# Mutations in a nanobody against a Stenotrophomonas response regulator

The target is a two-component system response regulator from Stenotrophomonas, with the sequence: MSTPIRVLLVEDQEDLRELLADVIQGAGAEVRTAETANAAMALLREGYRCDVLFSDIHMPGTLSGADLASYVQRTLPEATVILASGHPRFQLAPLPAGTLFLQKPFRLNQFMELIQPRA

The starting nanobody, numbered sequentially rather than by an antibody scheme, is: QVQLQESGGGLVQAGGSLRLSCAASGYTFSTYGMGWYRQAPGKEREFVAAIYVLGSTNYADSVKGRFTISRDNAKNTVYLQMNSLKPEDTAVYYCAASKVFGFEGTYWGQGTQVTVSS

All structures here are modelled, and every effect on binding is a prediction drawn from them, not a measurement.

## Step 1: threonine in place of Gly33, isoleucine in place of Tyr52

With threonine in place of the binder's Gly33 and isoleucine in place of its Tyr52, the interface is predicted to be far less stable. In CDR1, Gly33 only grazes the target's Thr62. In CDR2, Tyr52 lies against target His58, Thr62, Leu63 and Ser64 and hydrogen-bonds to the backbone of Met59 and Gly61. Isoleucine lacks its ring and hydroxyl, but the variant has no reliable pose and either mutation could be responsible. The starting design remains the running best.

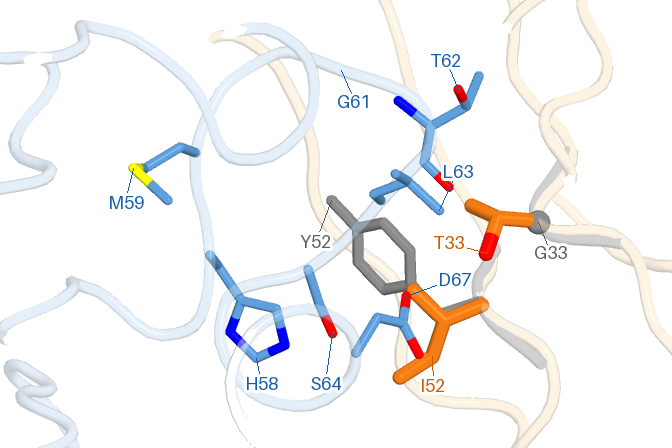
Ile52 and Thr33, overlaid on the earlier pose near His58, Thr62 and Asp67, with old side chains gray, new ones orange and target residues blue. Throughout, dashed lines are the polar contacts of just the one model drawn; the text counts only contacts that most of the models share.

## Step 2: arginine in place of Gly33

Arginine in place of Gly33 leaves the nanobody a much weaker predicted binder, and is discarded. No dependable complex emerges. Glycine sits close to the target's Thr62, so a long, charged side chain may simply lack room.

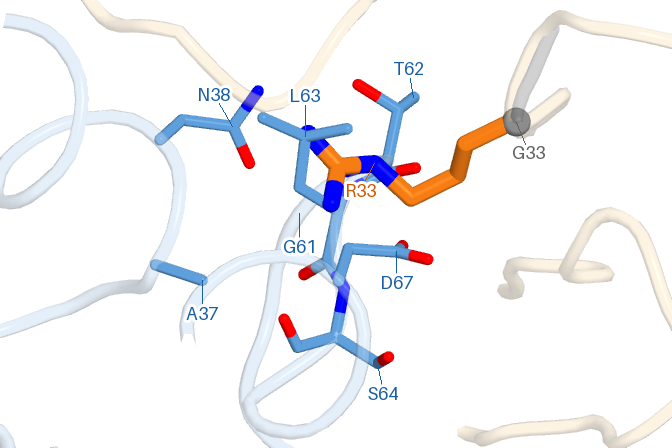
Arg33, overlaid on the earlier pose near target Asn38, Thr62 and Asp67.

## Step 3: asparagine in place of Ser56, isoleucine in place of Thr106

When asparagine in place of Ser56 and isoleucine in place of Thr106 enter the running best, predicted binding declines sharply. Ser56 in CDR2 only brushes the target's His58, as Thr106 in CDR3 does target Asn38 and Thr62. These faint contacts do not explain the loss, and the variant cannot be placed reliably. Neither mutation is kept.

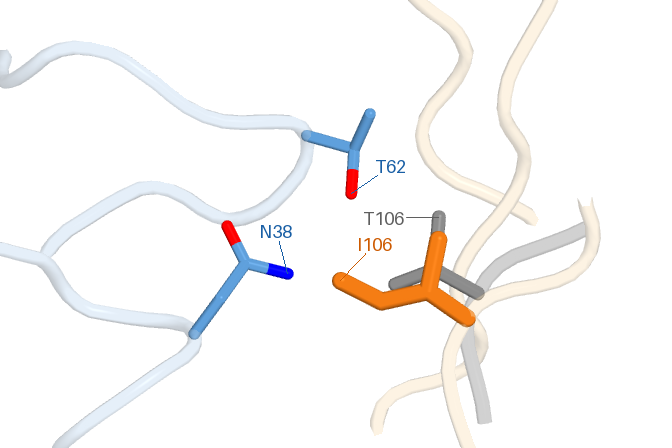
Isoleucine in place of Thr106, beside target Asn38 and Thr62.

## Step 4: tyrosine in place of Gly33

The change to tyrosine in place of Gly33 seems to hurt predicted binding badly, and is dropped. The light touch on target Thr62 gives way to an uncertain pose. Like arginine, the ring is probably too large for this space.

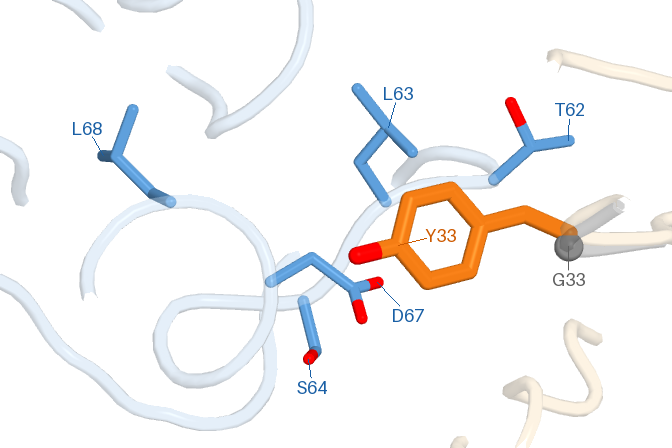
Tyr33, overlaid on the earlier pose near target Thr62, Leu63 and Asp67.

## Step 5: asparagine in place of Gly33

Computed against the running best, asparagine in place of Gly33 is positive for binding. Asn33 rests against the target's Thr62 and hydrogen-bonds both to that residue's backbone and to target Asp67. A compact amide can donate and accept hydrogen bonds, which plausibly suits this confined polar site.

Elsewhere, binder Tyr52 loses contact with His58, Ser98 loses its hydrogen bond to Asn38, and the Lys99 backbone releases Arg45. The variant nevertheless becomes the running best.

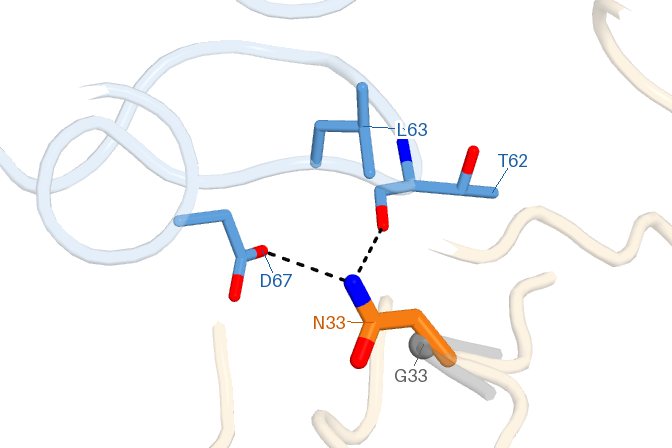
Asparagine in place of Gly33, with target Thr62, Leu63 and Asp67.

## Step 6: aspartate in place of Leu54

Substituting aspartate in place of Leu54 enhances predicted affinity, and the mutation is carried forward. Leucine at this CDR2 position has no persistent partner, whereas aspartate lies against the target's Ala93. Binder Tyr52 also regains target His58, and binder Ser56 now hydrogen-bonds to it. Alanine offers no complementary charge, so the benefit may come from CDR2 settling better around His58.

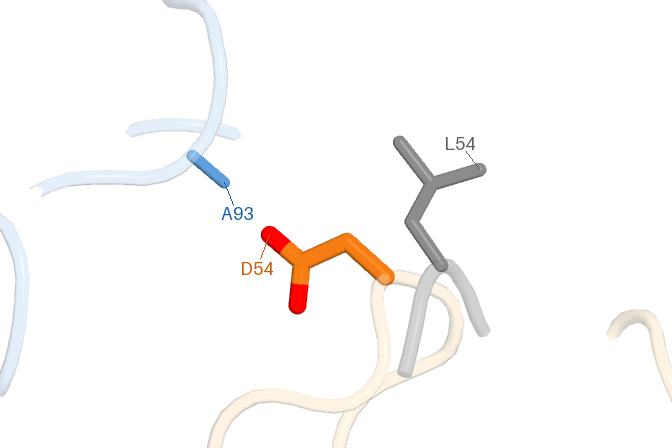
Aspartate in place of Leu54, beside target Ala93.

## Step 7: isoleucine in place of Asn33

After isoleucine in place of Asn33, the modelled interface is far less stable, with no trustworthy pose. Isoleucine is close to asparagine in size, but its branched, nonpolar side chain cannot hydrogen-bond to the target's Thr62 backbone or Asp67. Shape and polarity thus appear to matter alongside size, and Asn33 stays.

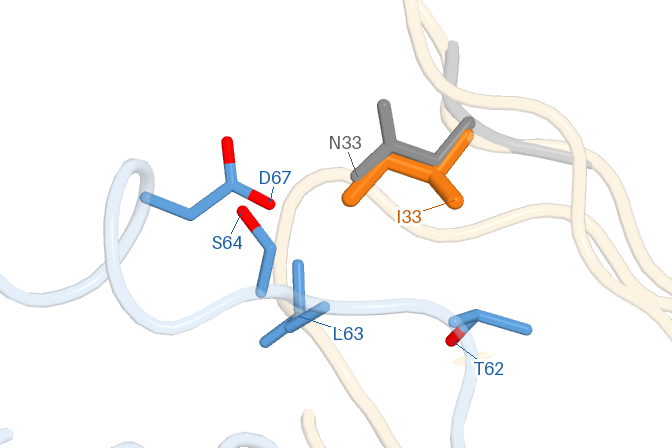
Ile33, overlaid on the earlier pose near target Thr62, Ser64 and Asp67.

## Step 8: threonine in place of Ser98, glutamate in place of Thr106

Threonine in place of Ser98, together with glutamate in place of Thr106, makes the nanobody a stronger predicted binder. Both positions are in CDR3. Ser98 hydrogen-bonds to the target's Thr62 and touches Leu63, while threonine, with its extra methyl group, nestles against both without that bond. Glu106 turns a marginal contact into close packing and a hydrogen bond with Thr62.

The longer glutamate may take over the polar role of Ser98, although the separate contributions are unknown. Both mutations join the running best.

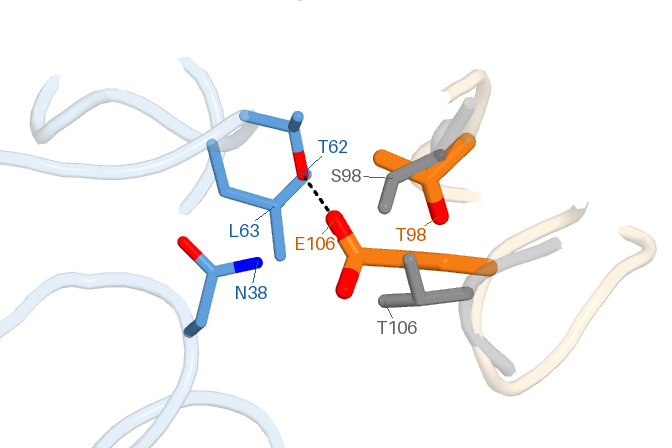
Threonine in place of Ser98 and glutamate in place of Thr106, with target Asn38, Thr62 and Leu63.

## Step 9: tryptophan in place of Phe101

When tryptophan in place of Phe101 is introduced, predicted binding declines. In CDR3, Phe101 lies on the target's helical Tyr71 and Arg74. Tryptophan keeps these partners and adds Ser70, and binder Phe103 comes to rest on target Arg45. However, Arg45 loses its contact with binder Glu104 and its hydrogen bond to the Lys99 backbone, which has re-formed in the running best. The larger ring may displace the loop, and Phe101 is retained.

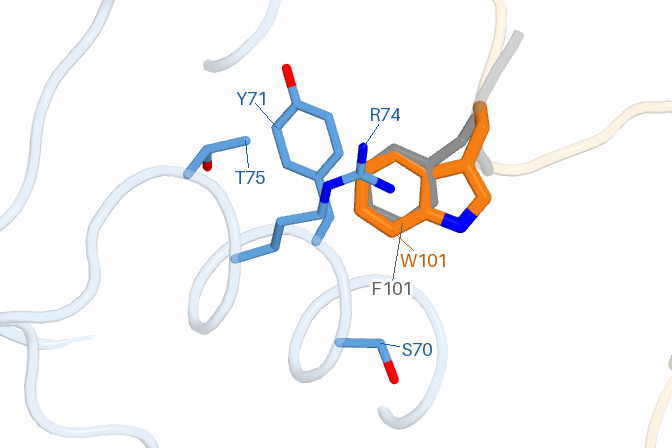
Tryptophan in place of Phe101, with target Ser70, Tyr71, Arg74 and Thr75.

## Step 10: threonine in place of Tyr52

The change to threonine in place of Tyr52 appears to do serious harm to predicted binding, and is rejected. Tyrosine spans the target's His58, Thr62, Leu63 and Ser64 and hydrogen-bonds to the Gly61 backbone. Threonine has a hydroxyl but probably too little reach and surface, and the variant finds no convincing pose.

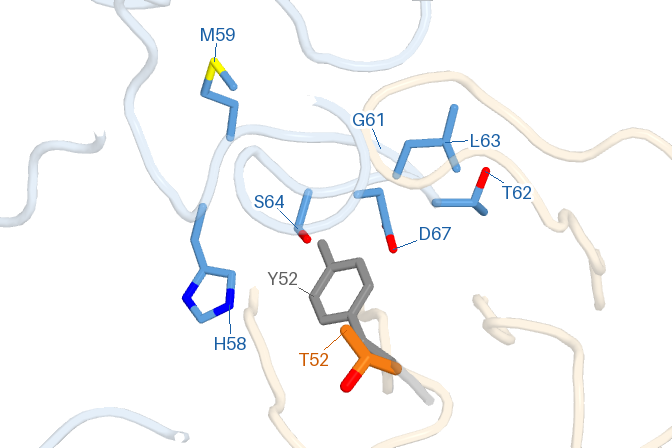
Thr52, overlaid on the earlier pose near target His58, Gly61 and Thr62.

## Step 11: threonine in place of Asn58, tyrosine in place of Phe103

Against the running best, threonine in place of Asn58 with tyrosine in place of Phe103 is computed to be strongly negative for binding. The binder's Asn58, in CDR2, touches the target's His58 and hydrogen-bonds to the Met59 backbone, which the shorter threonine might not reach. Phe103 bonds to target Arg45 through its backbone, as tyrosine could in principle. Without a reliable pose the cause stays open, and both mutations are dropped.

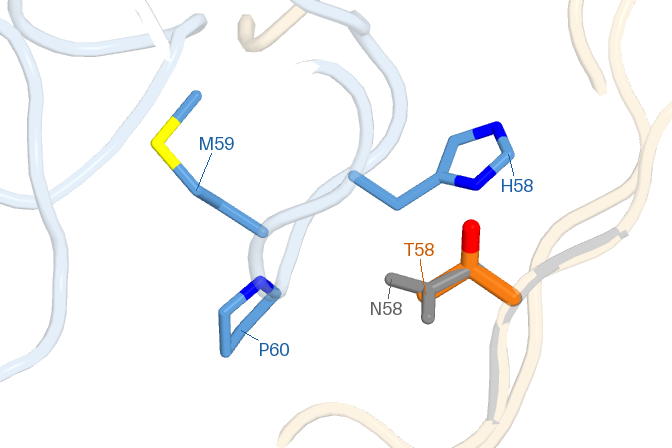
Thr58, overlaid on the earlier pose near target His58, Met59 and Pro60.

## Step 12: tyrosine in place of Asn33, histidine in place of Asn58

Substituting tyrosine in place of Asn33 and histidine in place of Asn58 greatly reduces predicted affinity and leaves the pose unresolved. It removes the amides that hydrogen-bond to the target's Thr62, Asp67 and Met59. Tyr33 alone is damaging in step 4, so little can be inferred about the histidine. Both asparagines stay.

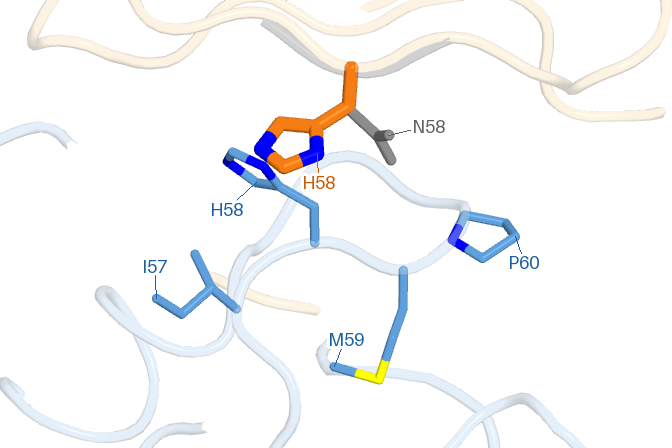
Histidine in place of Asn58, overlaid on the earlier pose near target His58, Met59 and Pro60.

## Step 13: phenylalanine in place of Val100

The interface after phenylalanine in place of Val100 is expected to be much less stable. In CDR3, valine fits against the target's Asp67 and Tyr71 while its backbone hydrogen-bonds to Arg45. Phenylalanine keeps only Asp67. Binder Lys99 and Glu104 also lose Arg45, and Thr98 loses its packing with Thr62. The ring probably pushes the loop out of position, so Val100 remains.

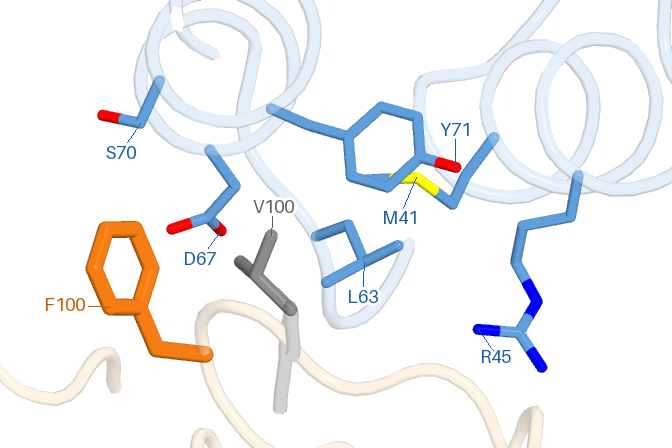
Phenylalanine in place of Val100, with target Arg45, Asp67 and Tyr71.

## Step 14: valine in place of Ser56

Valine in place of Ser56 leaves a far weaker predicted binder, and is not adopted. Serine's hydrogen bond to the target's His58 becomes a nonpolar contact, and the nanobody shifts on the target. A small hydroxyl-bearing side chain seems to suit this position better than a branched hydrophobic one.

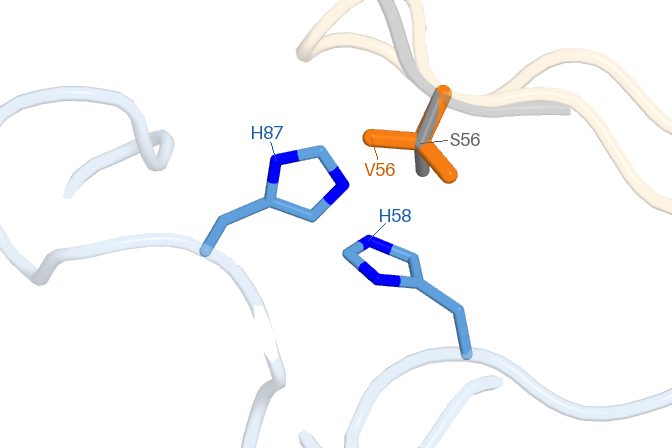
Valine in place of Ser56, with the old binder overlaid on the new pose near target His58 and His87.

## Step 15: tyrosine in place of Asn33, glutamine in place of Tyr52

When tyrosine in place of Asn33 and glutamine in place of Tyr52 are introduced, modelled binding falls steeply and no credible pose remains. The pair removes both the amide linking target Thr62 to Asp67 and the ring covering the target's His58 to Ser64 loop. Either loss could suffice, and neither mutation is kept.

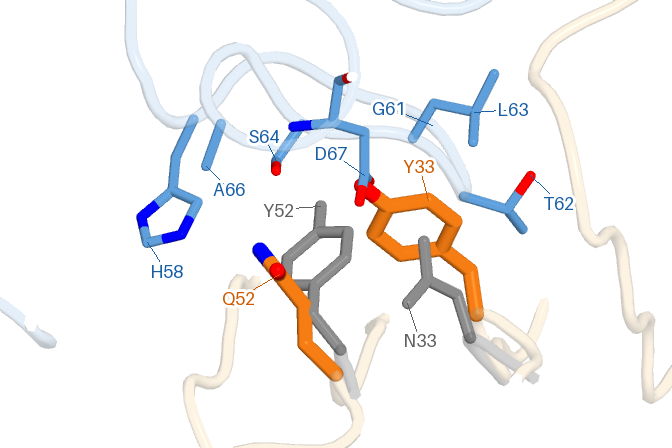
Gln52 and Tyr33, overlaid on the earlier pose near target His58, Thr62 and Asp67.

## Step 16: leucine in place of Phe101

The change to leucine in place of Phe101 seems to hurt predicted binding severely, and is discarded. Leucine loses the target's Tyr71 and only skims Arg74. Binder Phe103 gains contact with target Met41 and Arg45, and Thr98 trades packing for a hydrogen bond at Thr62, but the Lys99 and Val100 backbones both release Arg45. Taken with step 9, this suggests that the site prefers a flat ring of phenylalanine's size.

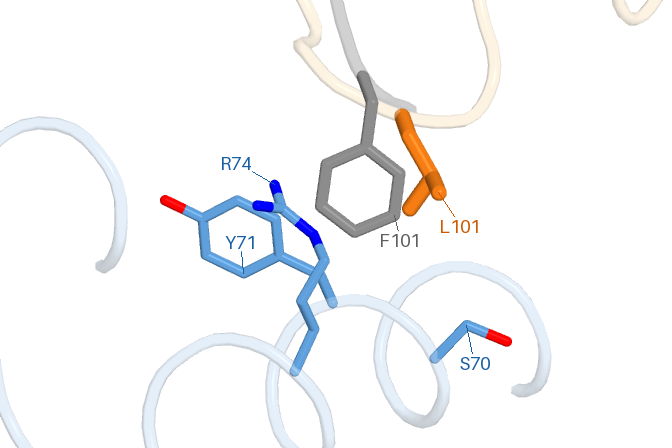
Leucine in place of Phe101, with target Ser70, Tyr71 and Arg74.

## Step 17: leucine in place of Ala96

Computed against the running best, leucine in place of Ala96 is negative for binding. At the base of CDR3, alanine scarcely meets the target's Thr62, while leucine presses against it. In exchange, Thr62 loses its contact with framework Tyr37 and its hydrogen bond to Glu106, and the Phe103 backbone releases target Arg45. The added bulk probably crowds these binder residues, so Ala96 stays.

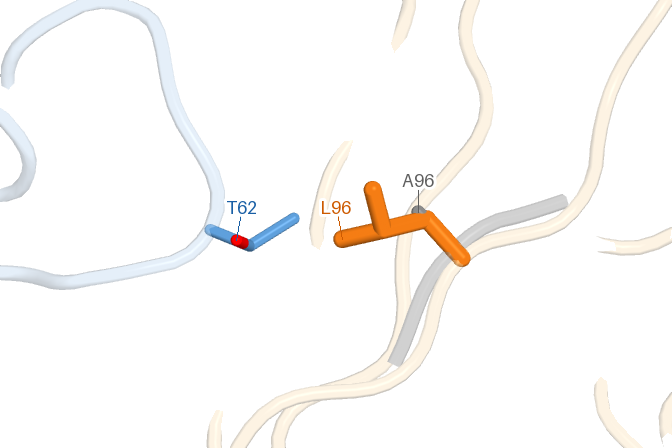
Leucine in place of Ala96, beside target Thr62.

## Step 18: serine in place of Lys99

Substituting serine in place of Lys99 reduces predicted affinity, and is rejected. Lysine bonds to the target's Arg45 through its backbone, yet serine holds no lasting contact. Binder Val100 also loses Arg45 and Asp67, while Thr98 swaps packing for a hydrogen bond at Thr62. The contacts do not reveal why the side chain matters, though it may help shape CDR3.

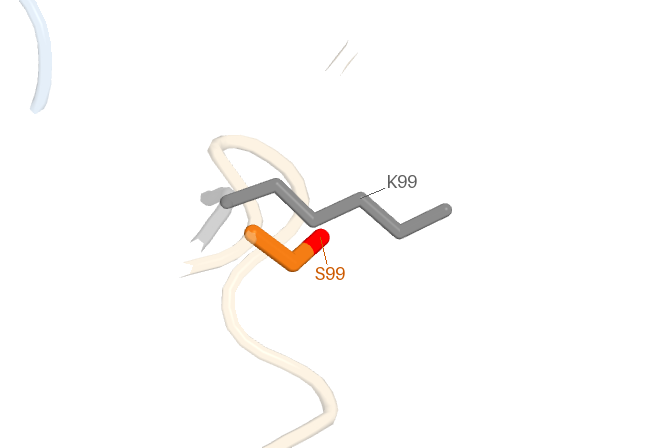
Serine in place of Lys99, with no target residue close enough to be drawn.

## The final design and what the target wants

The best design overall is that of step 8, carrying Asn33, Asp54, Thr98 and Glu106. It is predicted to bind far better than the starting nanobody, through a confidently modelled interface.

Its sequence is: QVQLQESGGGLVQAGGSLRLSCAASGYTFSTYNMGWYRQAPGKEREFVAAIYVDGSTNYADSVKGRFTISRDNAKNTVYLQMNSLKPEDTAVYYCAATKVFGFEGEYWGQGTQVTVSS

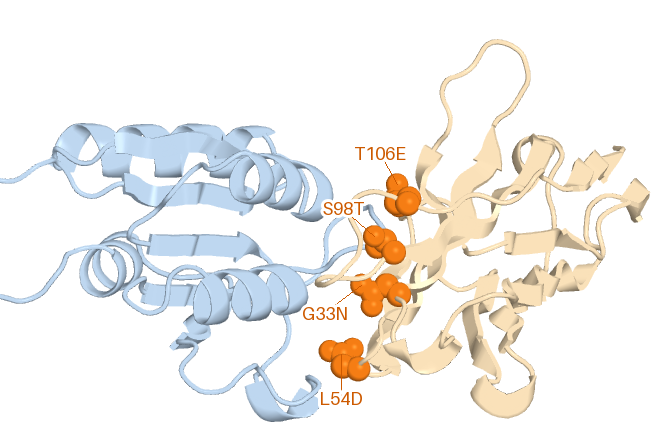
The final complex, with the target pale blue, the binder pale orange and the side chains that differ from the start as orange spheres.

Around the target's His58 to Ser64 loop, the predictions favor a broad aromatic at binder position 52 and a compact amide at 33, reaching the Thr62 backbone and Asp67. They also favor a small hydroxyl at 56 beside His58, and aspartate over leucine at 54 near Ala93. Binder Thr98 and Glu106, supported only as a pair, close around Thr62. Framework Tyr37 and Phe47 and the amide of Asn58 complete this surface, though none is tested alone.

On the target's helices, the predictions favor a compact hydrophobic residue at binder position 100, phenylalanine at 101 against Tyr71 and Arg74, and lysine over serine at 99, with the CDR3 backbone hydrogen-bonded to Arg45. They argue against bulky or branched side chains at 33, shrinking Tyr52, valine at 56, enlarging Ala96 or Val100, and either enlarging or removing the ring at 101. In these models, a new contact in CDR3 is often outweighed by what the loop gives up elsewhere, especially at Arg45.